# Minibinder design against a Massilia flavodoxin

Target, flavodoxin from an unclassified Massilia (possibly one domain of the protein): MKTAIYFGSTSGNTEEVADLIARYLGMHQVDKYDLARTGLAGADAYDLLVFGIPTWDGGNLQGDWEDRWQELSRIDFSNRLVALFGLGDQYGYSETYLDGMGMLHAHLSGLGARIVGSWPAAGYSFESSKALCQREGRFVGLALDVESEGHLTEPRVMEWCRQVVEAAAERTVSAAVTCAVT

Starting binder, 72 residues: MRREREREEELFDRIQRLLSELEREIEEDGSPEAPAIAEEIMEELERLTDPRFKRFLAAQLRALFRLWDARR

The two are predicted to dock like this:
């Protein structure tokens, strides 16, 4: 399975998580792309697209993702899976925790993307998040807090990658989360 | 401790490469090499001592066994 990780990184933390994900998806051929340096034009070559996005400044869309937003509409999602990971501060920005990942999920869903790799919201301390599917009690992707819970980053990445590989091997939407919020 | 960690990480990386090879063999019809690769993975897993690595890689192998059964 050919895998690409595309990430927007403001402080370098998202890039470090992308490195961990590449290690724990190492069963697949994994290429990493920083959106500050590379667009999404090559995405159609991959079976699994992993998108990483931080949320730091009151829930606004991260700048590299904002710059590349329209490129997402040019990807053909019909034969590939998408998985998301988000970084945020659940205590310092508790009312906008992972909102960037939530906006990315909503946009990709509108483009017909099949998104896998939901993550339990149990054990997190936040007030609200656009990345939360309240009906399911799950985030729409991997939820990370490297500043407040840095020691949990690697265990969470390992377990999430295990689930993503399983979903990819089944070639089904068994782990997909559709947030039917209207 | 550093040398032990480095050996464990090298073993982890080797088992991941074998898992990738097994996935390719399972996806190819009539591939006789899949059983030998799976046995090698199980042997290498026995050498691994870090329980988190062992549990992670064993779960990946079980996922591939389910894929393999589905293709029979």
């Amino acid at each position: 399975m050919k895998t690409a990780i595309y990430f927007g990184s403001t402080s370098g933390n998202t890039e470090e998580v992308a490195d961990l994900i590449a290690r724990y998806l190492g069963m697949h051929q994994v290429d990493k792309y920083d959106l500050a340096r590379t667009g999404l034009a090559g995405a159609d070559a991959y079976d699994l697209l992993v998108f990483g996005i931080p949320t730091w400044d009151g829930g606004n869309l991260q700048g590299d993702w904002e710059d590349r937003w329209q490129e997402l509409s040019r990807i053909d999602f019909s034969n590939r899976l998408v998985a998301l990971f988000g970084l945020g501060d659940q205590y310092g920005y508790s009312e906008t925790y992972l909102d960037g990942m939530g906006m990315l999920h909503a946009h990709l869903s509108g483009l017909g993307a099949r998104i896998v790799g939901s993550w339990p919201a149990a054990g997190y301390s936040f007030e609200s998040s656009k990345a939360l599917c309240q009906r399911e009690g799950r985030f729409v992707g991997l939820a990370l807090d490297v500043e407040s819970e840095g020691h949990l980053t690697e265990p969470r990445v390992m377990e999430w990658c295990r689930q993503v590989v399983e979903a990819a091997a089944e070639r089904t939407v068994s782990a997909a989360v559709t947030c039917a919020v209207t | 401790m550093r040398r032990e960690r480095e050996r464990e990480e090298e073993l982890f990386d080797r088992i991941q490469r074998l898992l990738s090879e097994l996935e390719r063999e399972i996806e190819e019809d009539g591939s006789p090499e899949a059983p030998a690769i799976a046995e090698e993975i199980m042997e290498e897993l026995e050498r691994l001592t870090d329980p988190r690595f062992k549990r992670f890689l064993a779960a990946q192998l079980r996922a591939l066994f389910r894929l393999w059964d589905a293709r029979r």

All structures and binding outcomes here were predicted by computation, not measured.

1. Q60->F replaced a glutamine in the binder's helix 3 that packed against target V165. The variant was predicted to be a far weaker binder than the parent sequence, here the starting design, and was dropped. It had no reliable pose, perhaps because a rigid aromatic ring was too bulky for this spot.

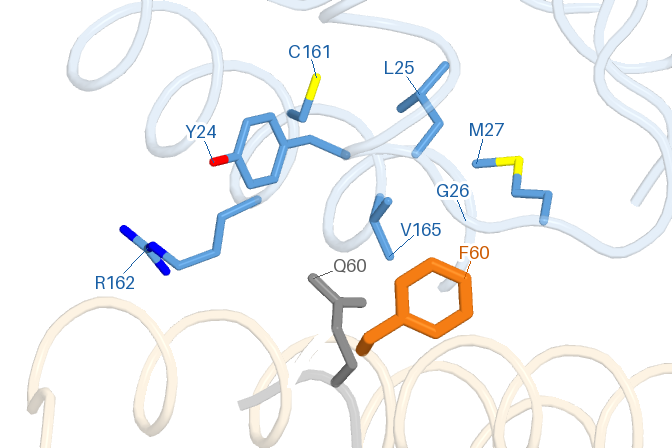
Q60->F near target Y24, M27 and V165, with the old side chain gray, the new one orange and target residues blue. Throughout, dashed lines are the polar contacts of just the one model drawn; the text goes by what most predictions agree on, which may be fewer bonds.

2. R52->L changed a helix 3 arginine that only grazed target M158. This candidate roughly matched the parent sequence in predicted binding and was not kept. Leucine also just brushed M158, suggesting a peripheral position, although binder F56 gained packing on target C161.

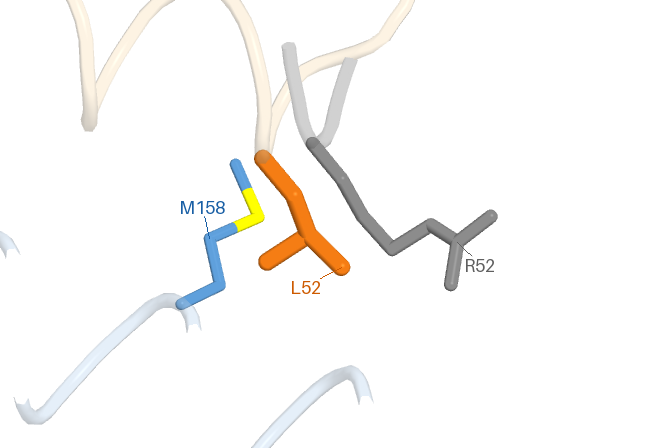
R52->L beside target M158.

3. E23->L altered a helix 1 glutamate lying lightly against target M1, M27 and H28. Modelling suggested little effect on target recognition, and the parent sequence stayed. Leucine barely reached M27 and H28, so it probably buried little surface. Elsewhere, binder E9 formed a salt bridge with target R23.

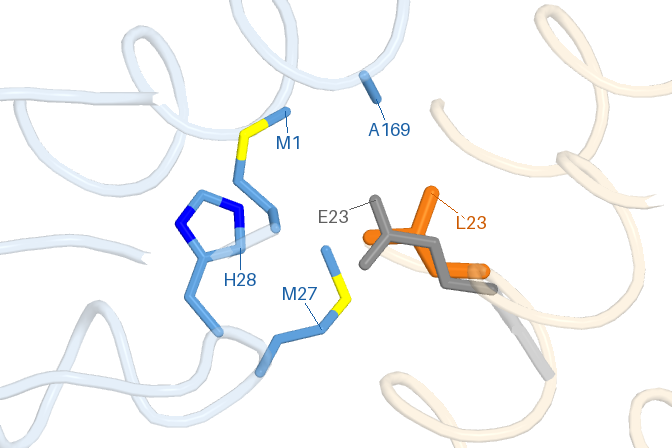
E23->L with target M1, M27 and H28.

4. L67->V shortened a helix 3 residue in marginal contact with target A169. The swap produced a predicted gain in binding, and this candidate became the parent sequence. Valine packed on target A169 and T172, its compact, branched shape probably seating more closely against these small residues.

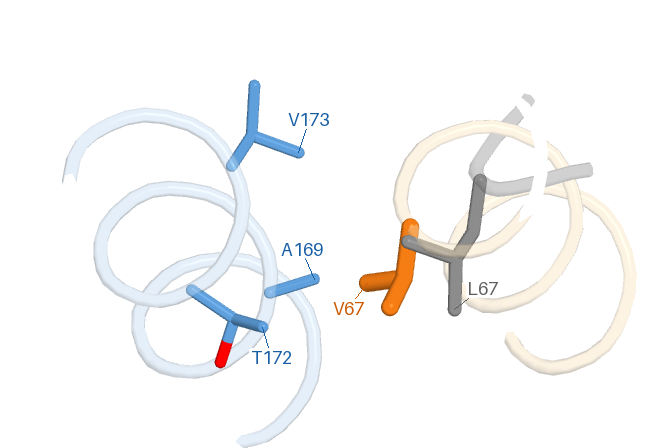
L67->V with target A169, T172 and V173.

5. L19->F enlarged a helix 1 side chain that rested on target M27. The candidate was flagged as probably looser than the parent sequence and set aside. Phenylalanine still packed on M27, so the contacts did not explain the loss, though the ring may have fitted less comfortably.

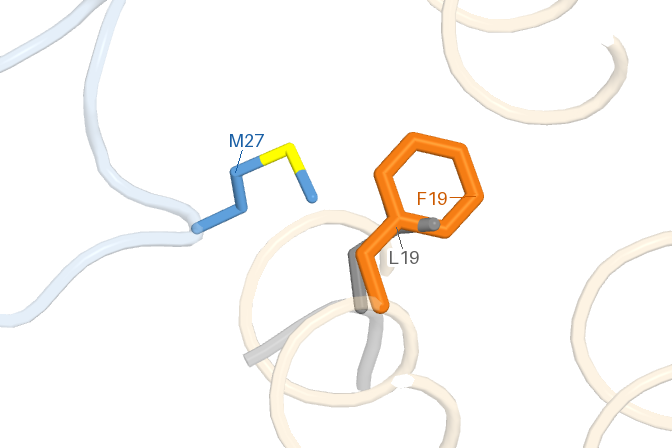
L19->F against target M27.

6. F56->Y added a hydroxyl to the helix 3 ring nestled among target Y24, M158, C161 and R162. Introducing it was predicted to lower binding sharply, and it was discarded. Tyrosine kept that packing and hydrogen-bonded to the Y24 backbone. The bond may not have repaid the cost of fitting a polar group into a largely nonpolar site.

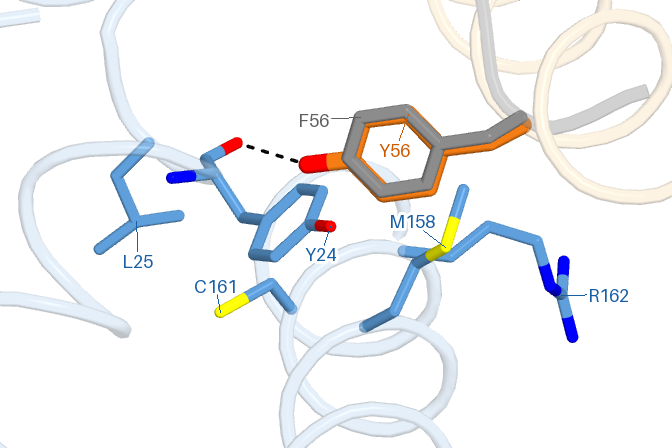
F56->Y among target Y24, M158, C161 and R162.

7. A70->R replaced a late helix 3 alanine that packed on target V173. The variant was a weaker binder than the parent sequence in the prediction and was not kept. Arginine only skimmed target E170 and V173, suggesting that a long, charged chain could not reproduce the close fit. Binder A63 gained packing on target E166, while binder E23 lost its hydrogen bond to target H28.

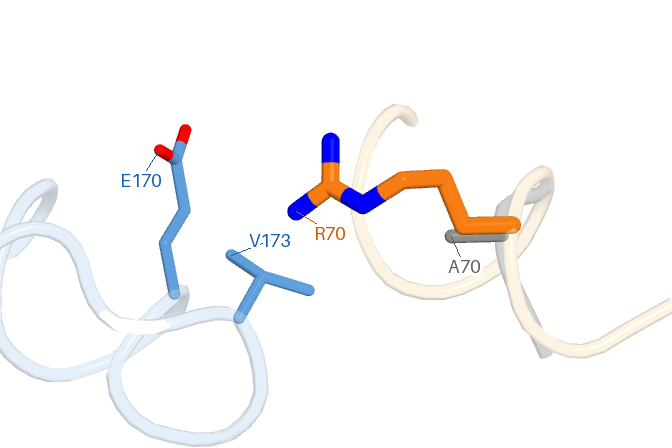
A70->R near target E170 and V173, with the old binder laid onto the new pose.

8. E23->F removed a binder glutamate that, in the current parent sequence, hydrogen-bonded to target H28 and the M1 backbone. The candidate underperformed that parent in modelled binding and was dropped. The ring packed on M1 and H28, and binder Q16 gained a bond to the target G26 backbone. Packing apparently could not replace the glutamate's bonds, which had been absent when leucine was tolerated here.

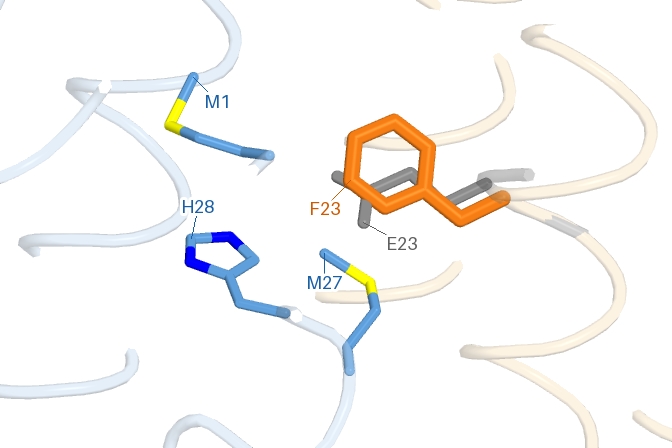
E23->F with target M1, M27 and H28.

9. Q16->E + E23->T + E27->N changed the binder's helix 1 in three places. Q16 had packed on target G26 and hydrogen-bonded to the target R23 backbone, E23 had bonded to target M1 and H28, and E27 had grazed M1. Modelling suggested that the set severely hindered recognition, and it was discarded. No dependable pose emerged. Glutamate at 16 cannot donate a hydrogen bond to a backbone carbonyl, but this candidate could not single out any swap.

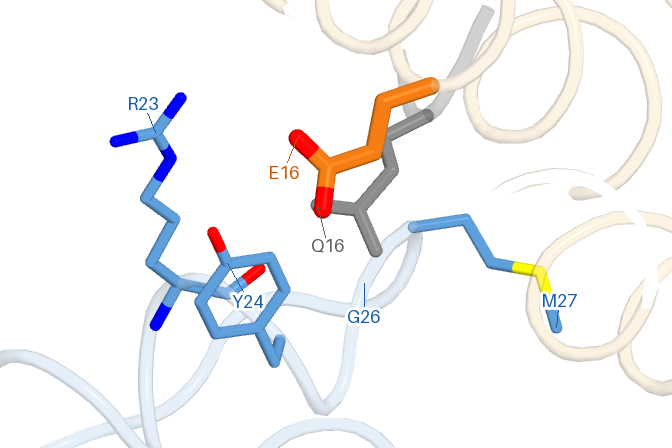
Q16->E near target R23, Y24, G26 and M27.

10. E23->T was then tried alone, again replacing the binder's link to target M1 and H28. It produced a predicted loss in binding, milder than the triple swap's, and the parent sequence stayed. Threonine bonded to the target M27 backbone instead, while binder S20 lost its own bond there. The shorter side chain probably could not reach the glutamate's partners.

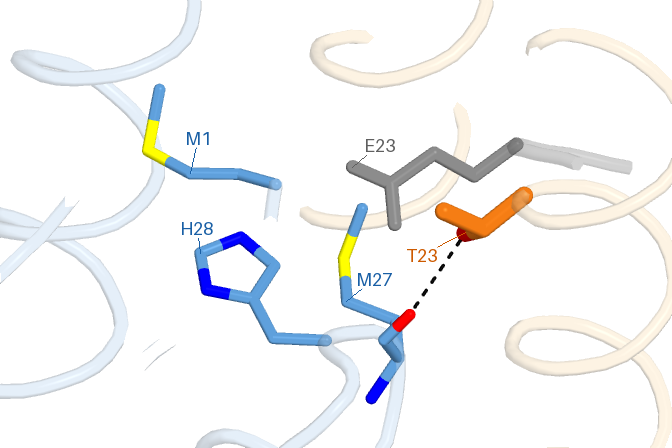
E23->T with target M1, M27 and H28.

11. Q60->L replaced the helix 3 glutamine, which now packed on target M27 and hydrogen-bonded to the target Y24 backbone. The candidate was flagged as probably tighter and became the parent sequence, with V67 retained. Leucine packed on target M27 and V165, likely suiting this nonpolar patch without phenylalanine's bulk. Binder Q16 gained bonds to the target G26 and M27 backbone, and binder E23 traded its H28 bond for packing on target M1.

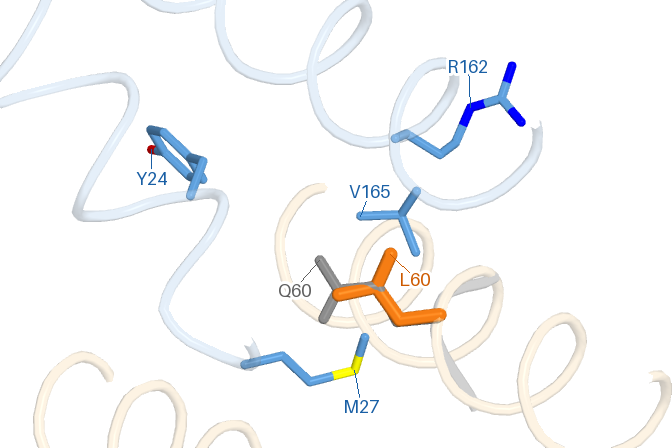
Q60->L among target Y24, M27, R162 and V165.

12. Q16->N shortened the helix 1 amide that packed on target G26 and bonded to the backbone of target R23, G26 and M27. The swap was predicted to leave binding about intact and was not adopted. Asparagine kept only the G26 packing, while binder F53 came to rest on target Y24. The lost bonds apparently contributed little or were compensated.

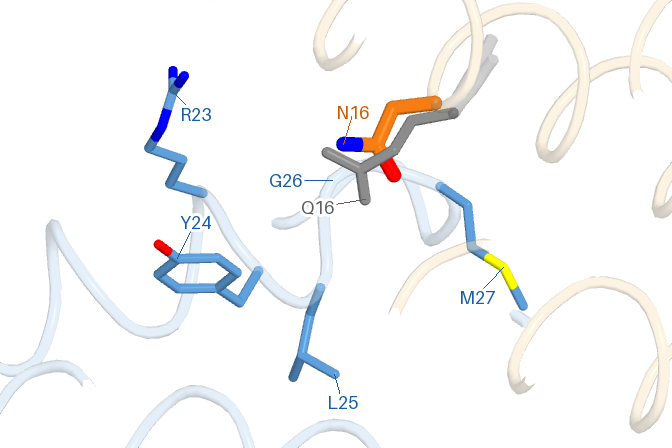
Q16->N beside target R23, G26 and M27.

13. Q16->N + F53->L + A63->I combined that swap with two in helix 3, where F53 packed on target M158 and A63 barely reached target A169. The variant was a stronger predicted binder and became the parent sequence. N16 packed on target G26 and bonded to the M27 backbone, L53 lay on target Y24, and I63 on target E166. Binder R66 formed a salt bridge with E166, and binder E9 replaced D13 as the partner of target R23. Binder E23 shifted its packing from target M1 to M27, and V67 left target T172. Since Q16->N alone had been neutral, the gain plausibly involved better helix 3 packing, but neither swap there was isolated.

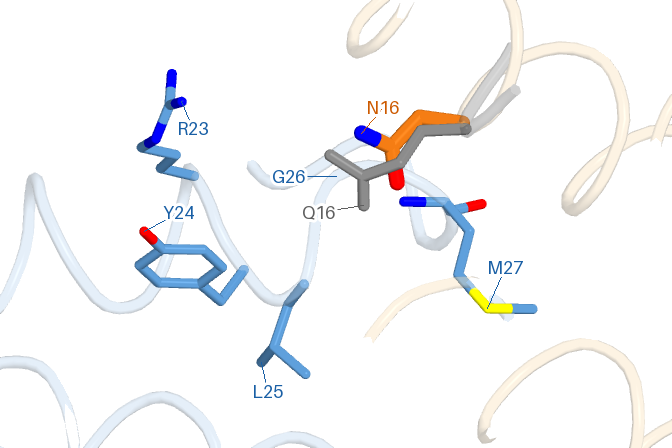
Q16->N beside target R23, Y24, G26 and M27.

14. R71->L changed the binder's penultimate residue, which had no stable target contact. The candidate fell far short of the parent sequence in predicted binding and was dropped. It gave no trustworthy pose, a result the contacts did not explain.

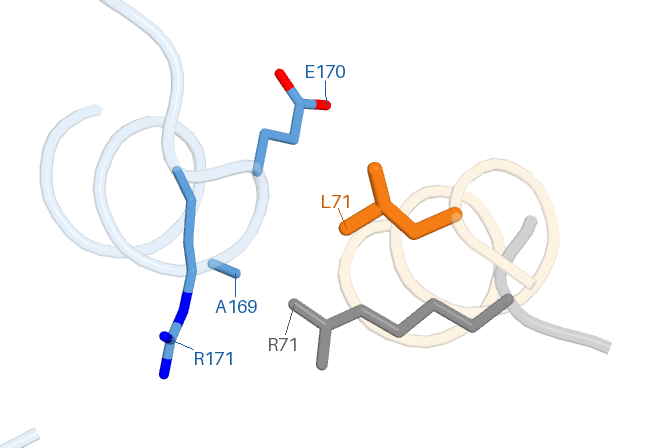
R71->L near target A169, E170 and R171, with the variant laid onto the earlier design's pose.

15. E10->R reversed the charge of a helix 1 residue with no lasting target contact. Modelling suggested essentially unchanged recognition, so the parent sequence stayed. Arginine found no steady partner either, probably lying too far from the target to matter.

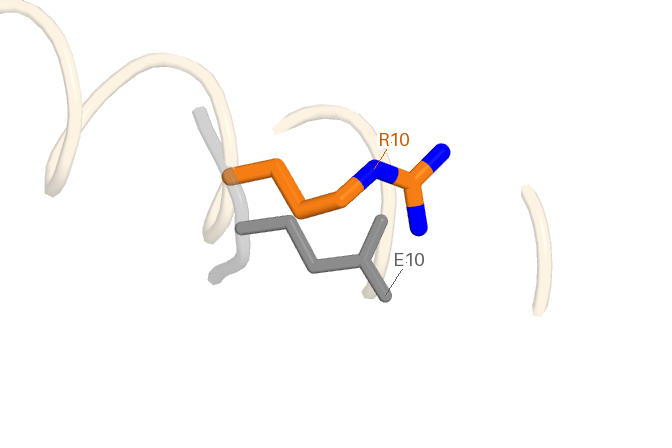
E10->R, with no target residue close enough to be drawn.

16. S20->G removed a helix 1 side chain that packed on target M27 and hydrogen-bonded to its backbone. The swap produced no clear net change in predicted binding and was not kept. Glycine hardly touched M27, implying that the serine's contacts were dispensable while other binder residues covered the methionine.

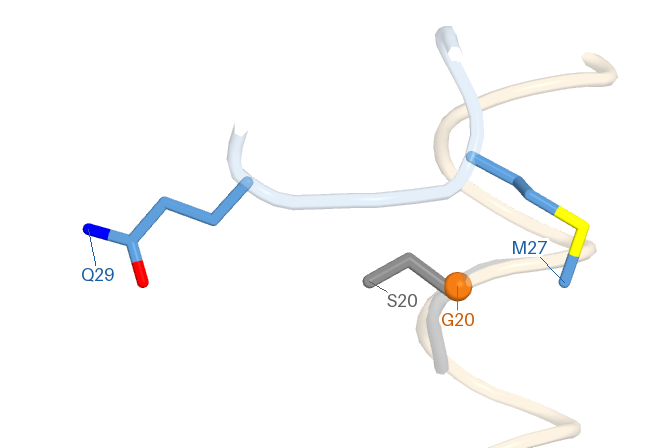
S20->G near target M27 and Q29.

17. F12->V replaced a helix 1 ring lying on target R23 and Y24. The candidate was flagged as probably indistinguishable from the parent sequence, which stayed. Valine made no steady contact, and the binder also lost its E9 salt bridge, S20 packing on target M27 and L53 packing on Y24. Binder I63 gained packing on target R162, but the contacts did not readily explain the tolerance.

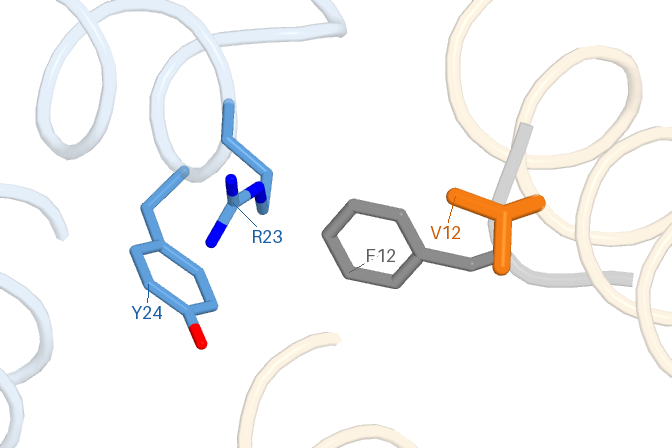
F12->V beside target R23 and Y24.

18. D29->G changed a binder loop residue with no persistent target contact. Introducing it was predicted to leave binding much the same, and it was not adopted. Glycine also stayed clear of the target, consistent with a loop outside the interface.

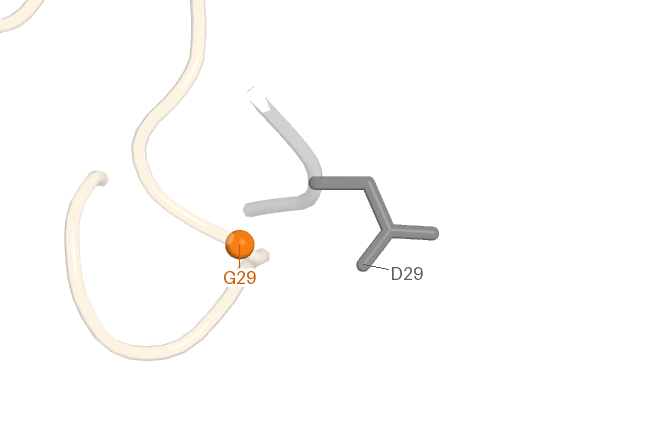
D29->G, with no target residue near enough to be drawn.

The best design was candidate 13, carrying Q16->N + F53->L + Q60->L + A63->I + L67->V. It was predicted to bind far better than the starting design, with a confidently modelled interface.

Final sequence: MRREREREEELFDRINRLLSELEREIEEDGSPEAPAIAEEIMEELERLTDPRLKRFLAALLRILFRVWDARR

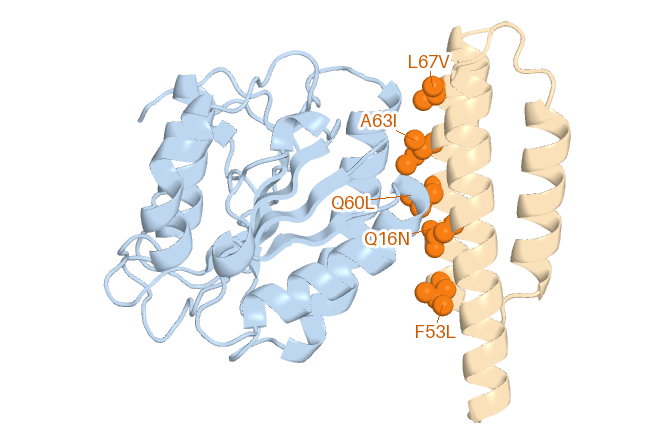
The final complex, with the target pale blue, the binder pale orange and side chains that differ from the start as orange spheres.

The predictions favored well-fitted nonpolar side chains along the binder's helix 3: phenylalanine at 56 among target Y24, M158, C161 and R162, leucine at 60 on target M27, R162 and V165, and valine at 67 on target A169. Alanine was preferred to arginine at 70. Binder L53 and I63 belonged to the best design, though their separate contributions were unknown. Target M27 was further covered by binder L64 and, from helix 1, L19.

Around this core, the predictions favored glutamate at binder position 23, bonded to the target M1 backbone, and accepted either glutamine or asparagine at 16, against target G26. Binder E9 and R66 formed salt bridges with target R23 and E166, but were never varied. Binder positions 10, 12, 20, 29 and 52 tolerated the swaps tried. The changes to avoid, by these predictions, were phenylalanine at 19, 23 or 60, tyrosine at 56, threonine at 23, the combination Q16->E + E23->T + E27->N, and leucine in place of R71, despite that arginine's lack of steady contact.